# Side-chain swaps in a minibinder against a bacterial four helix bundle protein

The target is a four helix bundle protein from bacteria.

Target sequence: MGEINRDIYERCVRFSEVAVAVLRKLKPDYIDRVLIVQLVRSATSVGANMMEASESVSKRDFVNRLSIALKEAKESRYWIKLLAVTHSEVESLLVESDEIVKILATIKRRYLLATQV

Starting binder: SDLEEEERQLEEYLESIDERMEELAEFLAEVKEEKKEAKKEGGDDEEIDFLKKAEKRLVGALAYQSKEKEETEEELKEVRKELKKNS

Predicted structure:
């Protein structure tokens, strides 16, 4: 389970795609619409920042992009929690957002320890 | 440099947070006004309760964004301090 970097970029992009797909199928009330806009922004930002991280030229640039992706993943998790109150359809998205947060945090910690050396 | 690029990335992220907070604040103001109007016009308890819950969610969302903004501003401050040492 030490293979780390092969699938995380694709997984984050897929998270962005799945989030948009799930949200298109919702029938939101007045309040949900604002939360959905916020979630679309944060969720798509996760994939975008991880794609940039995959192209980084230095460890510092990689960690910076990863850090922003992590912030956006945590934000996505928060919006999904709020939507889940009235939309059980997003529960699998909540589980995945939590997994992504854990993975990105672990990667960030490993890189910070390595650069700290 | 990597450090200058980090500064730019954090600045862009903070701008996006400010935009998100502006949108949430505008919507919160709308919800507060709707709640005030519903109470004044004798709206039923179910309508007022819905607006109270919406208000609570939006206040929490702004608090979350504010905390993220503060943390990111501290990160930016450290980057700028490091840039000053390297100039």
């Amino acid at each position: 389970m030490g293979e780390i970097n092969r699938d995380i970029y694709e997984r984050c992009v897929r998270f962005s795609e799945v989030a948009v797909a799930v949200l298109r199928k919702l029938k939101p009330d007045y309040i949900d619409r604002v939360l959905i806009v916020q979630l679309v922004r944060s969720a798509t930002s996760v994939g975008a920042n991880m794609m940039e991280a995959s192209e980084s030229v230095s460890k510092r640039d990689f960690v910076n992009r990863l850090s922003i992706a992590l912030k956006e993943a945590k934000e996505s998790r928060y919006w999904i929690k709020l939507l889940a109150v009235t939309h059980s359809e997003v529960e699998s998205l909540l589980v995945e957002s939590d997994e992504i947060v854990k993975i990105l945090a672990t990667i960030k910690r490993r890189y910070l320890l390595a650069t700290q050396v | 440099s990597d450090l200058e690029e980090e500064e730019r990335q954090l600045e862009e992220y903070l701008e996006s947070i400010d935009e998100r907070m502006e949108e949430l604040a505008e919507f919160l103001a709308e919800v507060k006004e709707e709640k005030k109007e519903a109470k004044k016009e004798g709206g039923d308890d179910e309508e007022i309760d819905f607006l109270k819950k919406a208000e609570k969610r939006l206040v929490g969302a702004l608090a979350y964004q504010s905390k993220e903004k503060e943390e990111t501003e501290e990160e930016l401050k450290e980057v700028r301090k490091e840039l000053k040492k390297n100039s």

Every structure here is a model of the binder with its target, and every outcome is a prediction rather than a measurement.

## Y13H

As long as Y13H is included, the binder is predicted to fall far behind the starting design, which remains the current lead. Tyr13, on the binder's first helix, rests against the target's Ile68, Lys71 and Glu72, whereas histidine hardly reaches them. The larger ring probably does a better job of covering the isoleucine and the carbon stems of its charged neighbours.

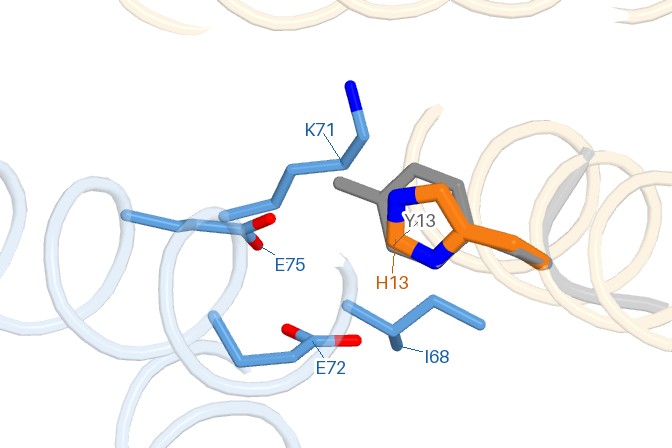
Y13H, with the old side chain in gray, the new one in orange, and target residues Ile68, Lys71, Glu72 and Glu75 in blue. Here and below, any dashes link polar atoms that lie close in one sampled model; the description keeps to bonds found in a majority of the models.

## F27M

Consider F27M. Predicted affinity is about level with the current lead, and the swap is not kept. On the first helix, methionine covers the same target residues as phenylalanine: Tyr30, Ile31 and Val34. This suggests that the patch needs a hydrophobic partner, though not necessarily a ring.

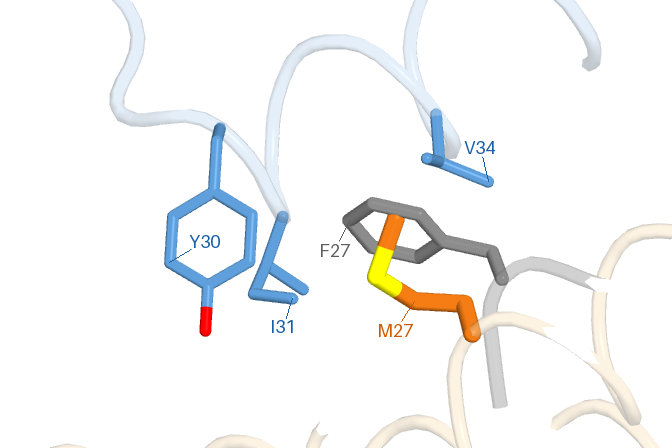
F27M beside the target's Tyr30, Ile31 and Val34.

## F27E/E82D

Put simply, F27E/E82D is predicted to make the binder stick less tightly than the current lead. Binder Glu27 loses the target's Tyr30 and brings a charge against nonpolar Ile31 and Val34. On the second helix, shortening binder Glu82 to aspartate removes its salt bridge to target Arg60. Either swap could account for the decline.

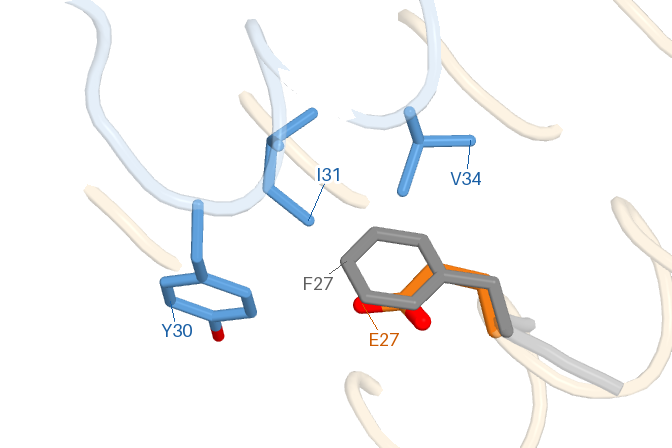
F27E with target residues Tyr30, Ile31 and Val34.

## Q9W/E23Y

With Q9W/E23Y included, the binder is expected to trail the current lead by a wide margin. In the lead's first helix, Gln9 hydrogen-bonds to target Asp61 and lies against Arg65, while binder Glu23 hydrogen-bonds to target Gln38 and pairs with Arg41. Large aromatics may fit these polar sites poorly, but the mutant cannot be placed reliably, so its contacts are unknown.

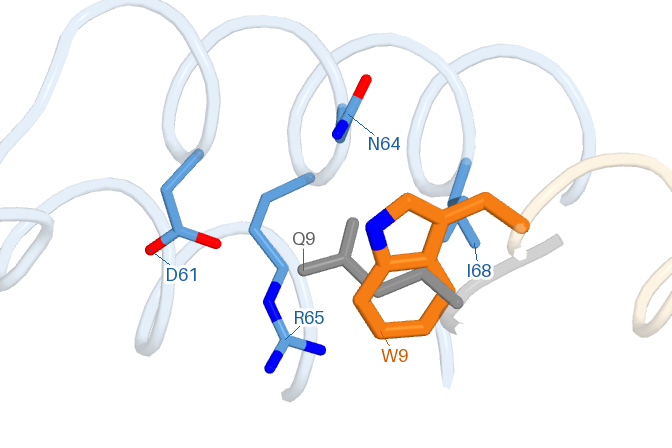
Q9W near the target's Asp61, Asn64, Arg65 and Ile68.

## E23L

Consider E23L. Relative to the current lead, computed affinity is sharply lowered. Leucine cannot reproduce the glutamate's polar bonds to target Gln38 and Arg41, and its nonpolar bulk may itself be unwelcome there. With no dependable model of this complex, the cause stays uncertain.

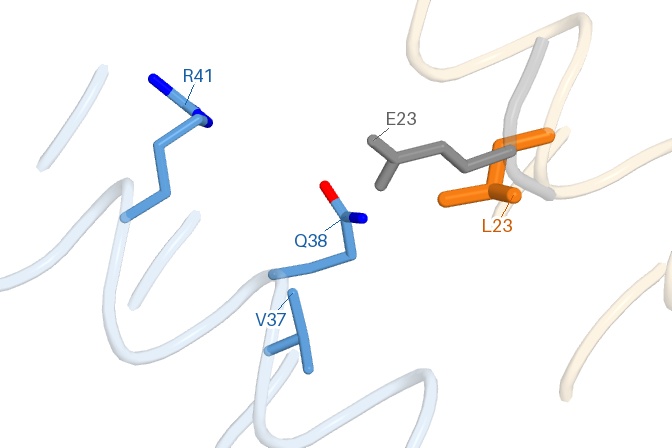
E23L beside the target's Val37, Gln38 and Arg41.

## R57A/A61I

In short, R57A/A61I makes the modelled binder stick far less tightly than the current lead. In the lead's second helix, Arg57 only grazes target Leu82 and Thr86, while binder Ala61 sits against target Trp79 and makes a backbone hydrogen bond with Tyr78. So close an approach may leave no room for isoleucine, although the mutant's placement is uncertain and neither swap is isolated.

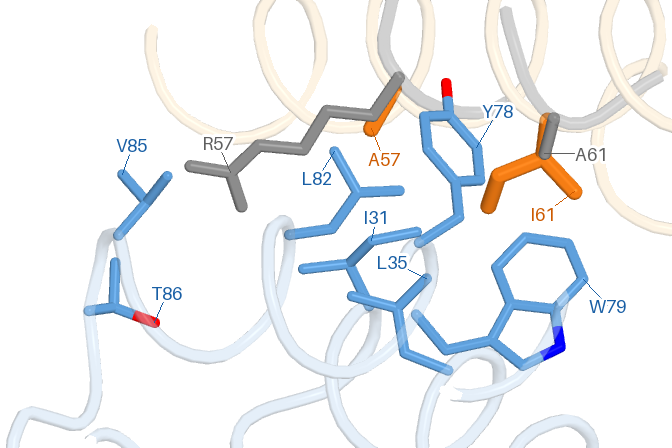
R57A/A61I among target residues including Tyr78, Trp79, Leu82 and Thr86.

## L24Y/Q65I

As long as it carries L24Y/Q65I, the binder is predicted to greatly underperform the current lead. On the first helix, Tyr24 keeps leucine's contact with target Gln38, adds a hydrogen bond to it and reaches Trp79. On the second, Ile65 gives up glutamine's hydrogen bond to target Glu75 and its contact with Trp79. Binder Arg20 also loses its salt bridge to target Glu72, so the pair may disturb more than it adds.

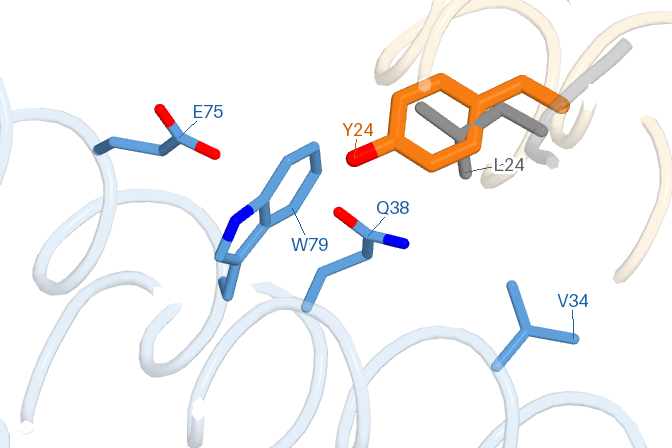
L24Y with target residues Val34, Gln38, Glu75 and Trp79.

## Y13Q/A61V

Take Y13Q/A61V. Predicted affinity drops far below that of the current lead. Glutamine removes the ring that covers target Ile68, Lys71 and Glu72, while valine adds a branch where alanine meets target Trp79. Both echo earlier setbacks, but no trustworthy binding arrangement emerges to show which matters.

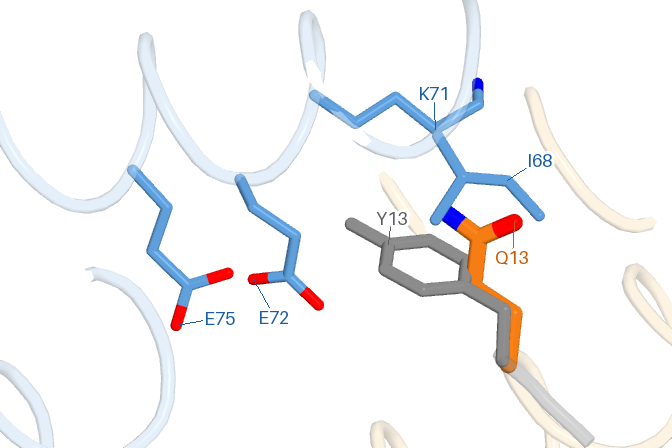
Y13Q laid onto the earlier design's pose, near target Ile68, Lys71, Glu72 and Glu75.

## Y13D

Put simply, Y13D is expected to leave the binder with a much looser hold than the current lead. The mutant's position on the target is unresolved. Aspartate might seem a good partner for target Lys71, but it is short and would also lie near Glu72. As with histidine, losing tyrosine's broad surface is the likely problem.

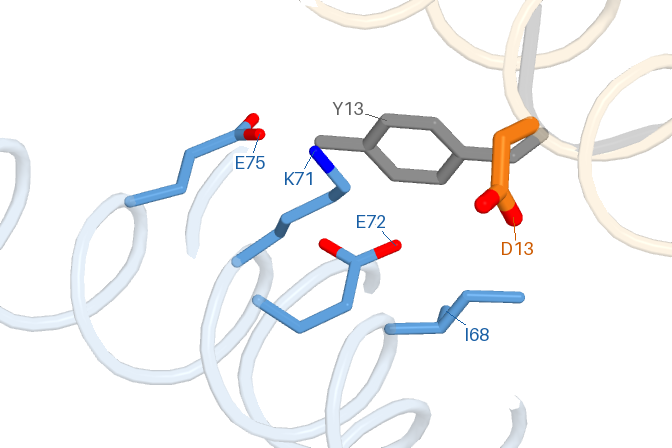
Y13D laid onto the earlier design's pose, beside target Ile68, Lys71, Glu72 and Glu75.

## V31A/E82Y

With V31A/E82Y in place, the binder is predicted to lag far behind the current lead. Val31, on its first helix, only skims target Tyr30 and Ile31, and alanine skims Ile31 alone. Binder Tyr82 forfeits the salt bridge to target Arg60 and finds no lasting replacement. That loss recalls the mutant containing E82D, but neither mutant changes this position alone.

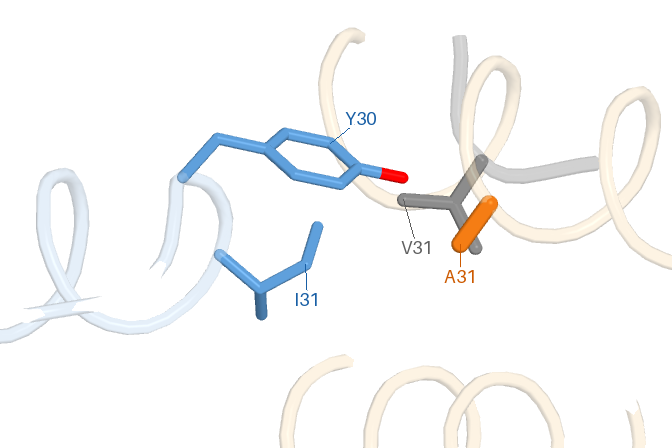
V31A near the target's Tyr30 and Ile31.

## E6D/T72I

Consider E6D/T72I. Computed affinity is greatly reduced relative to the current lead, still the starting design. There, first-helix Glu6 forms a salt bridge with target Arg60 and leans on Asn64, while second-helix Thr72 hydrogen-bonds to target Lys71. Aspartate has less reach and isoleucine has no hydroxyl, but the mutant complex is too uncertain to reveal what either does.

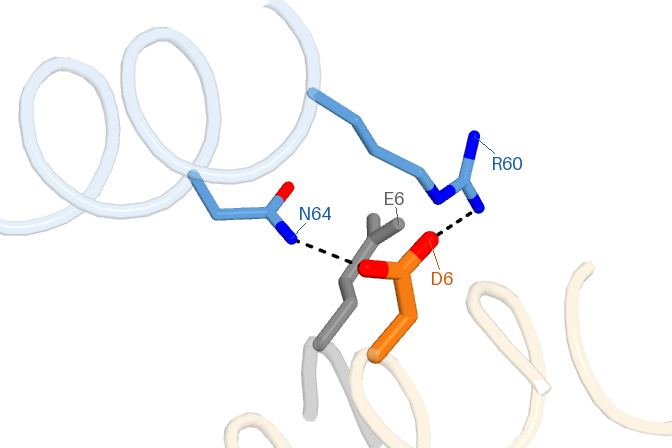
E6D beside the target's Arg60 and Asn64.

## E68Q

In plain terms, E68Q is predicted to make the binder stick more tightly, and this mutant becomes the current lead. Glu68, on the second helix, lies against target Lys71 and forms a salt bridge with it, whereas glutamine makes only glancing contact. The contacts do not explain the gain. One possibility is that removing a charge eases repulsion within this very acidic binder.

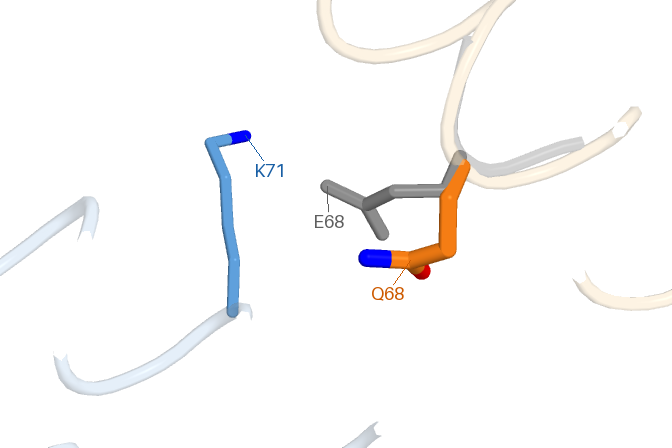
E68Q next to the target's Lys71.

## E30R/Q65L

As long as E30R/Q65L is included, the binder is expected to outbind the current lead, and both swaps are carried forward with E68Q. First-helix Glu30 only brushes target Tyr30 in the lead, and arginine finds no consistent partner. Binder Leu65 trades glutamine's hydrogen bond to target Glu75 for nonpolar contact there, while staying against Trp79. Leucine may fit better than the isoleucine tried earlier, although each comes with a second swap.

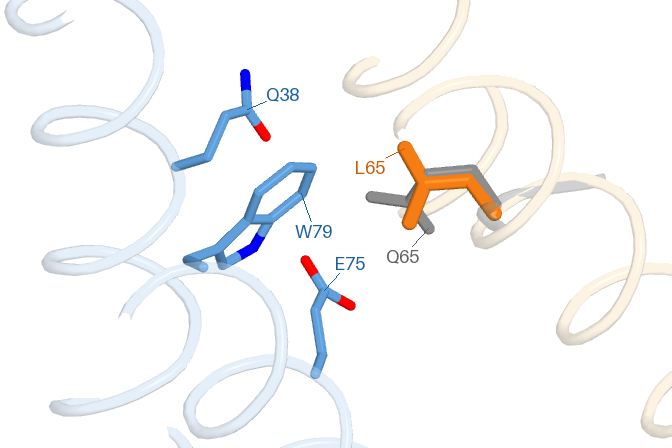
Q65L with target residues Gln38, Glu75 and Trp79.

## E6V/A61G

Consider E6V/A61G. Predicted affinity is raised relative to the current lead, which this mutant replaces. Binder Val6 lacks glutamate's salt bridge but nestles against target Arg60 and Asn64. Binder Gly61 loses contact with target Trp79 while keeping the backbone hydrogen bond with Tyr78.

Elsewhere, binder Gln9 gains a hydrogen bond to target Asn64, and target Gln38 exchanges its hydrogen bond with binder Glu23 for a backbone one with binder Arg20. The smaller side chains may let the helices settle more favorably, but neither swap can take sole credit.

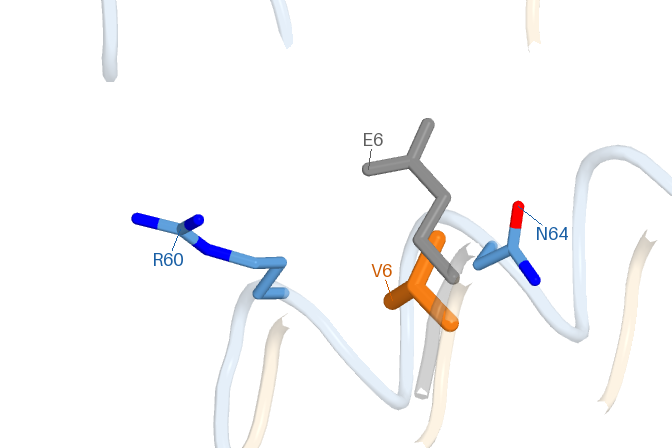
E6V beside the target's Arg60 and Asn64.

## Y64L/T72W

Put simply, Y64L/T72W makes the modelled binder stick far less tightly than the current lead. On the second helix, Leu64 still touches target Glu75 and Tyr78 but lacks tyrosine's hydrogen bonds to the backbone of Lys74 and Glu75. Binder Trp72 spreads over target Ser67, Ile68 and Lys71, losing threonine's hydrogen bond to that lysine. The added surface apparently cannot make up for these polar anchors.

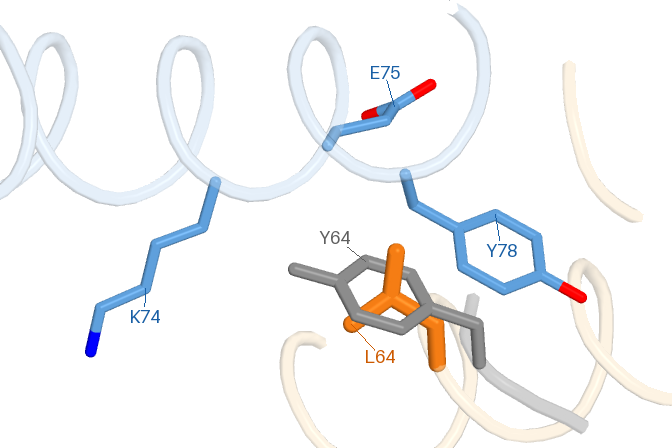
Y64L with target residues Lys74, Glu75 and Tyr78.

## Q9E/E23D

With Q9E/E23D included, the binder is predicted to track the current lead closely, so the lead stands. Binder Glu9 keeps the hydrogen bond to target Asn64 and gains a salt bridge to Arg65, but now faces Asp61 as a like charge instead of hydrogen-bonding to it. These effects may cancel. Binder Asp23 preserves the salt bridge to target Arg41.

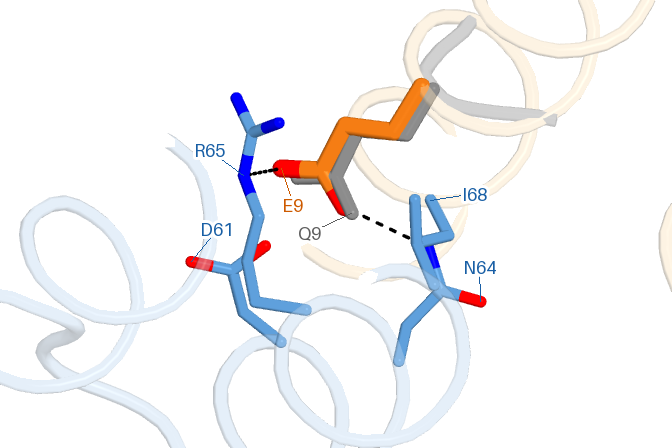
Q9E near the target's Asp61, Asn64, Arg65 and Ile68.

## D2N/R8G

Take D2N/R8G. Computed affinity is neither clearly raised nor lowered, and the current lead stays. Asp2, at the start of the binder's first helix, hydrogen-bonds to target Ser58 and rests on Arg60, while asparagine scarcely meets either. Binder position 8 has no persistent target contact as arginine or glycine. Both positions seem to contribute little.

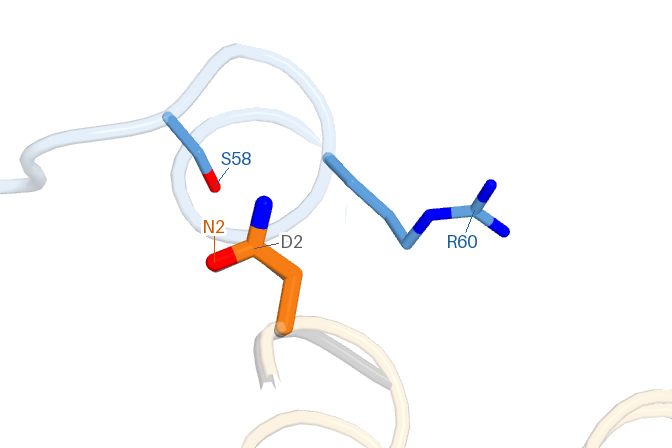
D2N beside the target's Ser58 and Arg60.

## E23A

In short, E23A is predicted to leave the binder sticking about as tightly as the current lead, and it is not adopted. Alanine gives up the salt bridge to target Arg41, so that bond looks dispensable here. The earlier drop with E23L may therefore reflect leucine's bulk more than the missing charge, although that swap was made in the starting design.

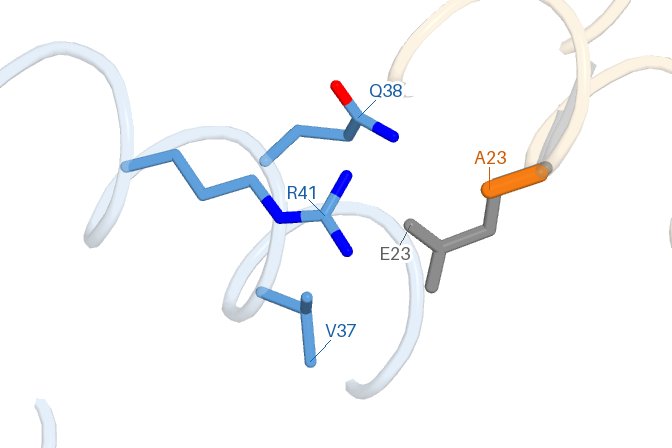
E23A with target residues Val37, Gln38 and Arg41.

## R57E/G61H

As long as it carries R57E/G61H, the binder is expected to fall far short of the current lead. In this lead, Arg57 forms a salt bridge with target Asp32 and hydrogen-bonds to the backbone of Leu82; glutamate does neither. Binder His61 touches target Leu35, Trp79 and Leu82 and hydrogen-bonds to Tyr78, but binder positions 60 and 61 lose their backbone bonds with that tyrosine. Charge reversal, crowding or both could be responsible.

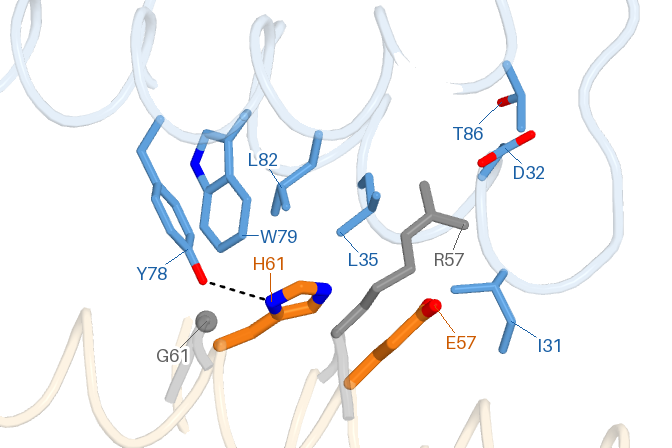
R57E/G61H among target residues including Asp32, Leu35, Tyr78, Trp79 and Leu82.

## The final design and what the target wants

The best design combines E6V/E30R/A61G/Q65L/E68Q and is predicted to bind far better than the starting one.

Final binder: SDLEEVERQLEEYLESIDERMEELAEFLARVKEEKKEAKKEGGDDEEIDFLKKAEKRLVGGLAYLSKQKEETEEELKEVRKELKKNS

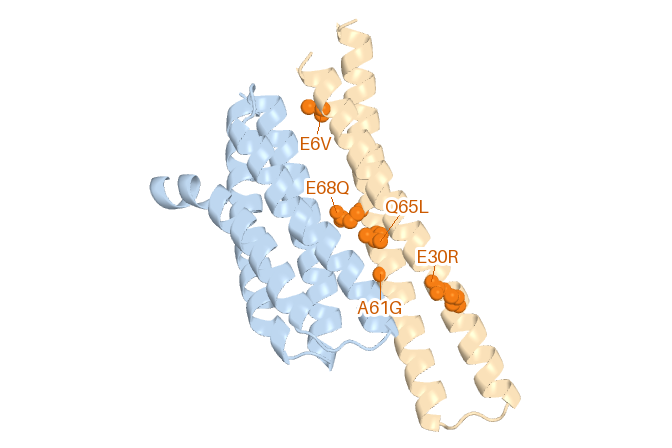
The whole final complex, with the target in pale blue, the binder in pale orange and the side chains that differ from the start as orange spheres.

On the binder's first helix, the predictions most clearly favor Tyr13, whose broad ring covers target Ile68, Lys71 and Glu72. Binder position 27 suits a hydrophobic side chain, phenylalanine or methionine, against target Tyr30, Ile31 and Val34. Binder Arg20 pairs with target Glu72 and Glu75, though no swap tests it.

On the second helix, the predictions favor neutral glutamine over glutamate at position 68. Paired swaps give less certain support to a tiny residue at 61 beside target Tyr78, binder Tyr64 bonded to the target backbone, and binder Leu65 against target Trp79. With the same caution, they favor the binder's Val6, Arg57, Thr72 and Glu82.

The predictions argue against shrinking binder Tyr13 or putting nonpolar bulk at position 23, and more tentatively against charging position 27 or enlarging 61. They also discourage judging a swap by its salt bridges alone: on this target, several can be given up with no predicted loss of affinity.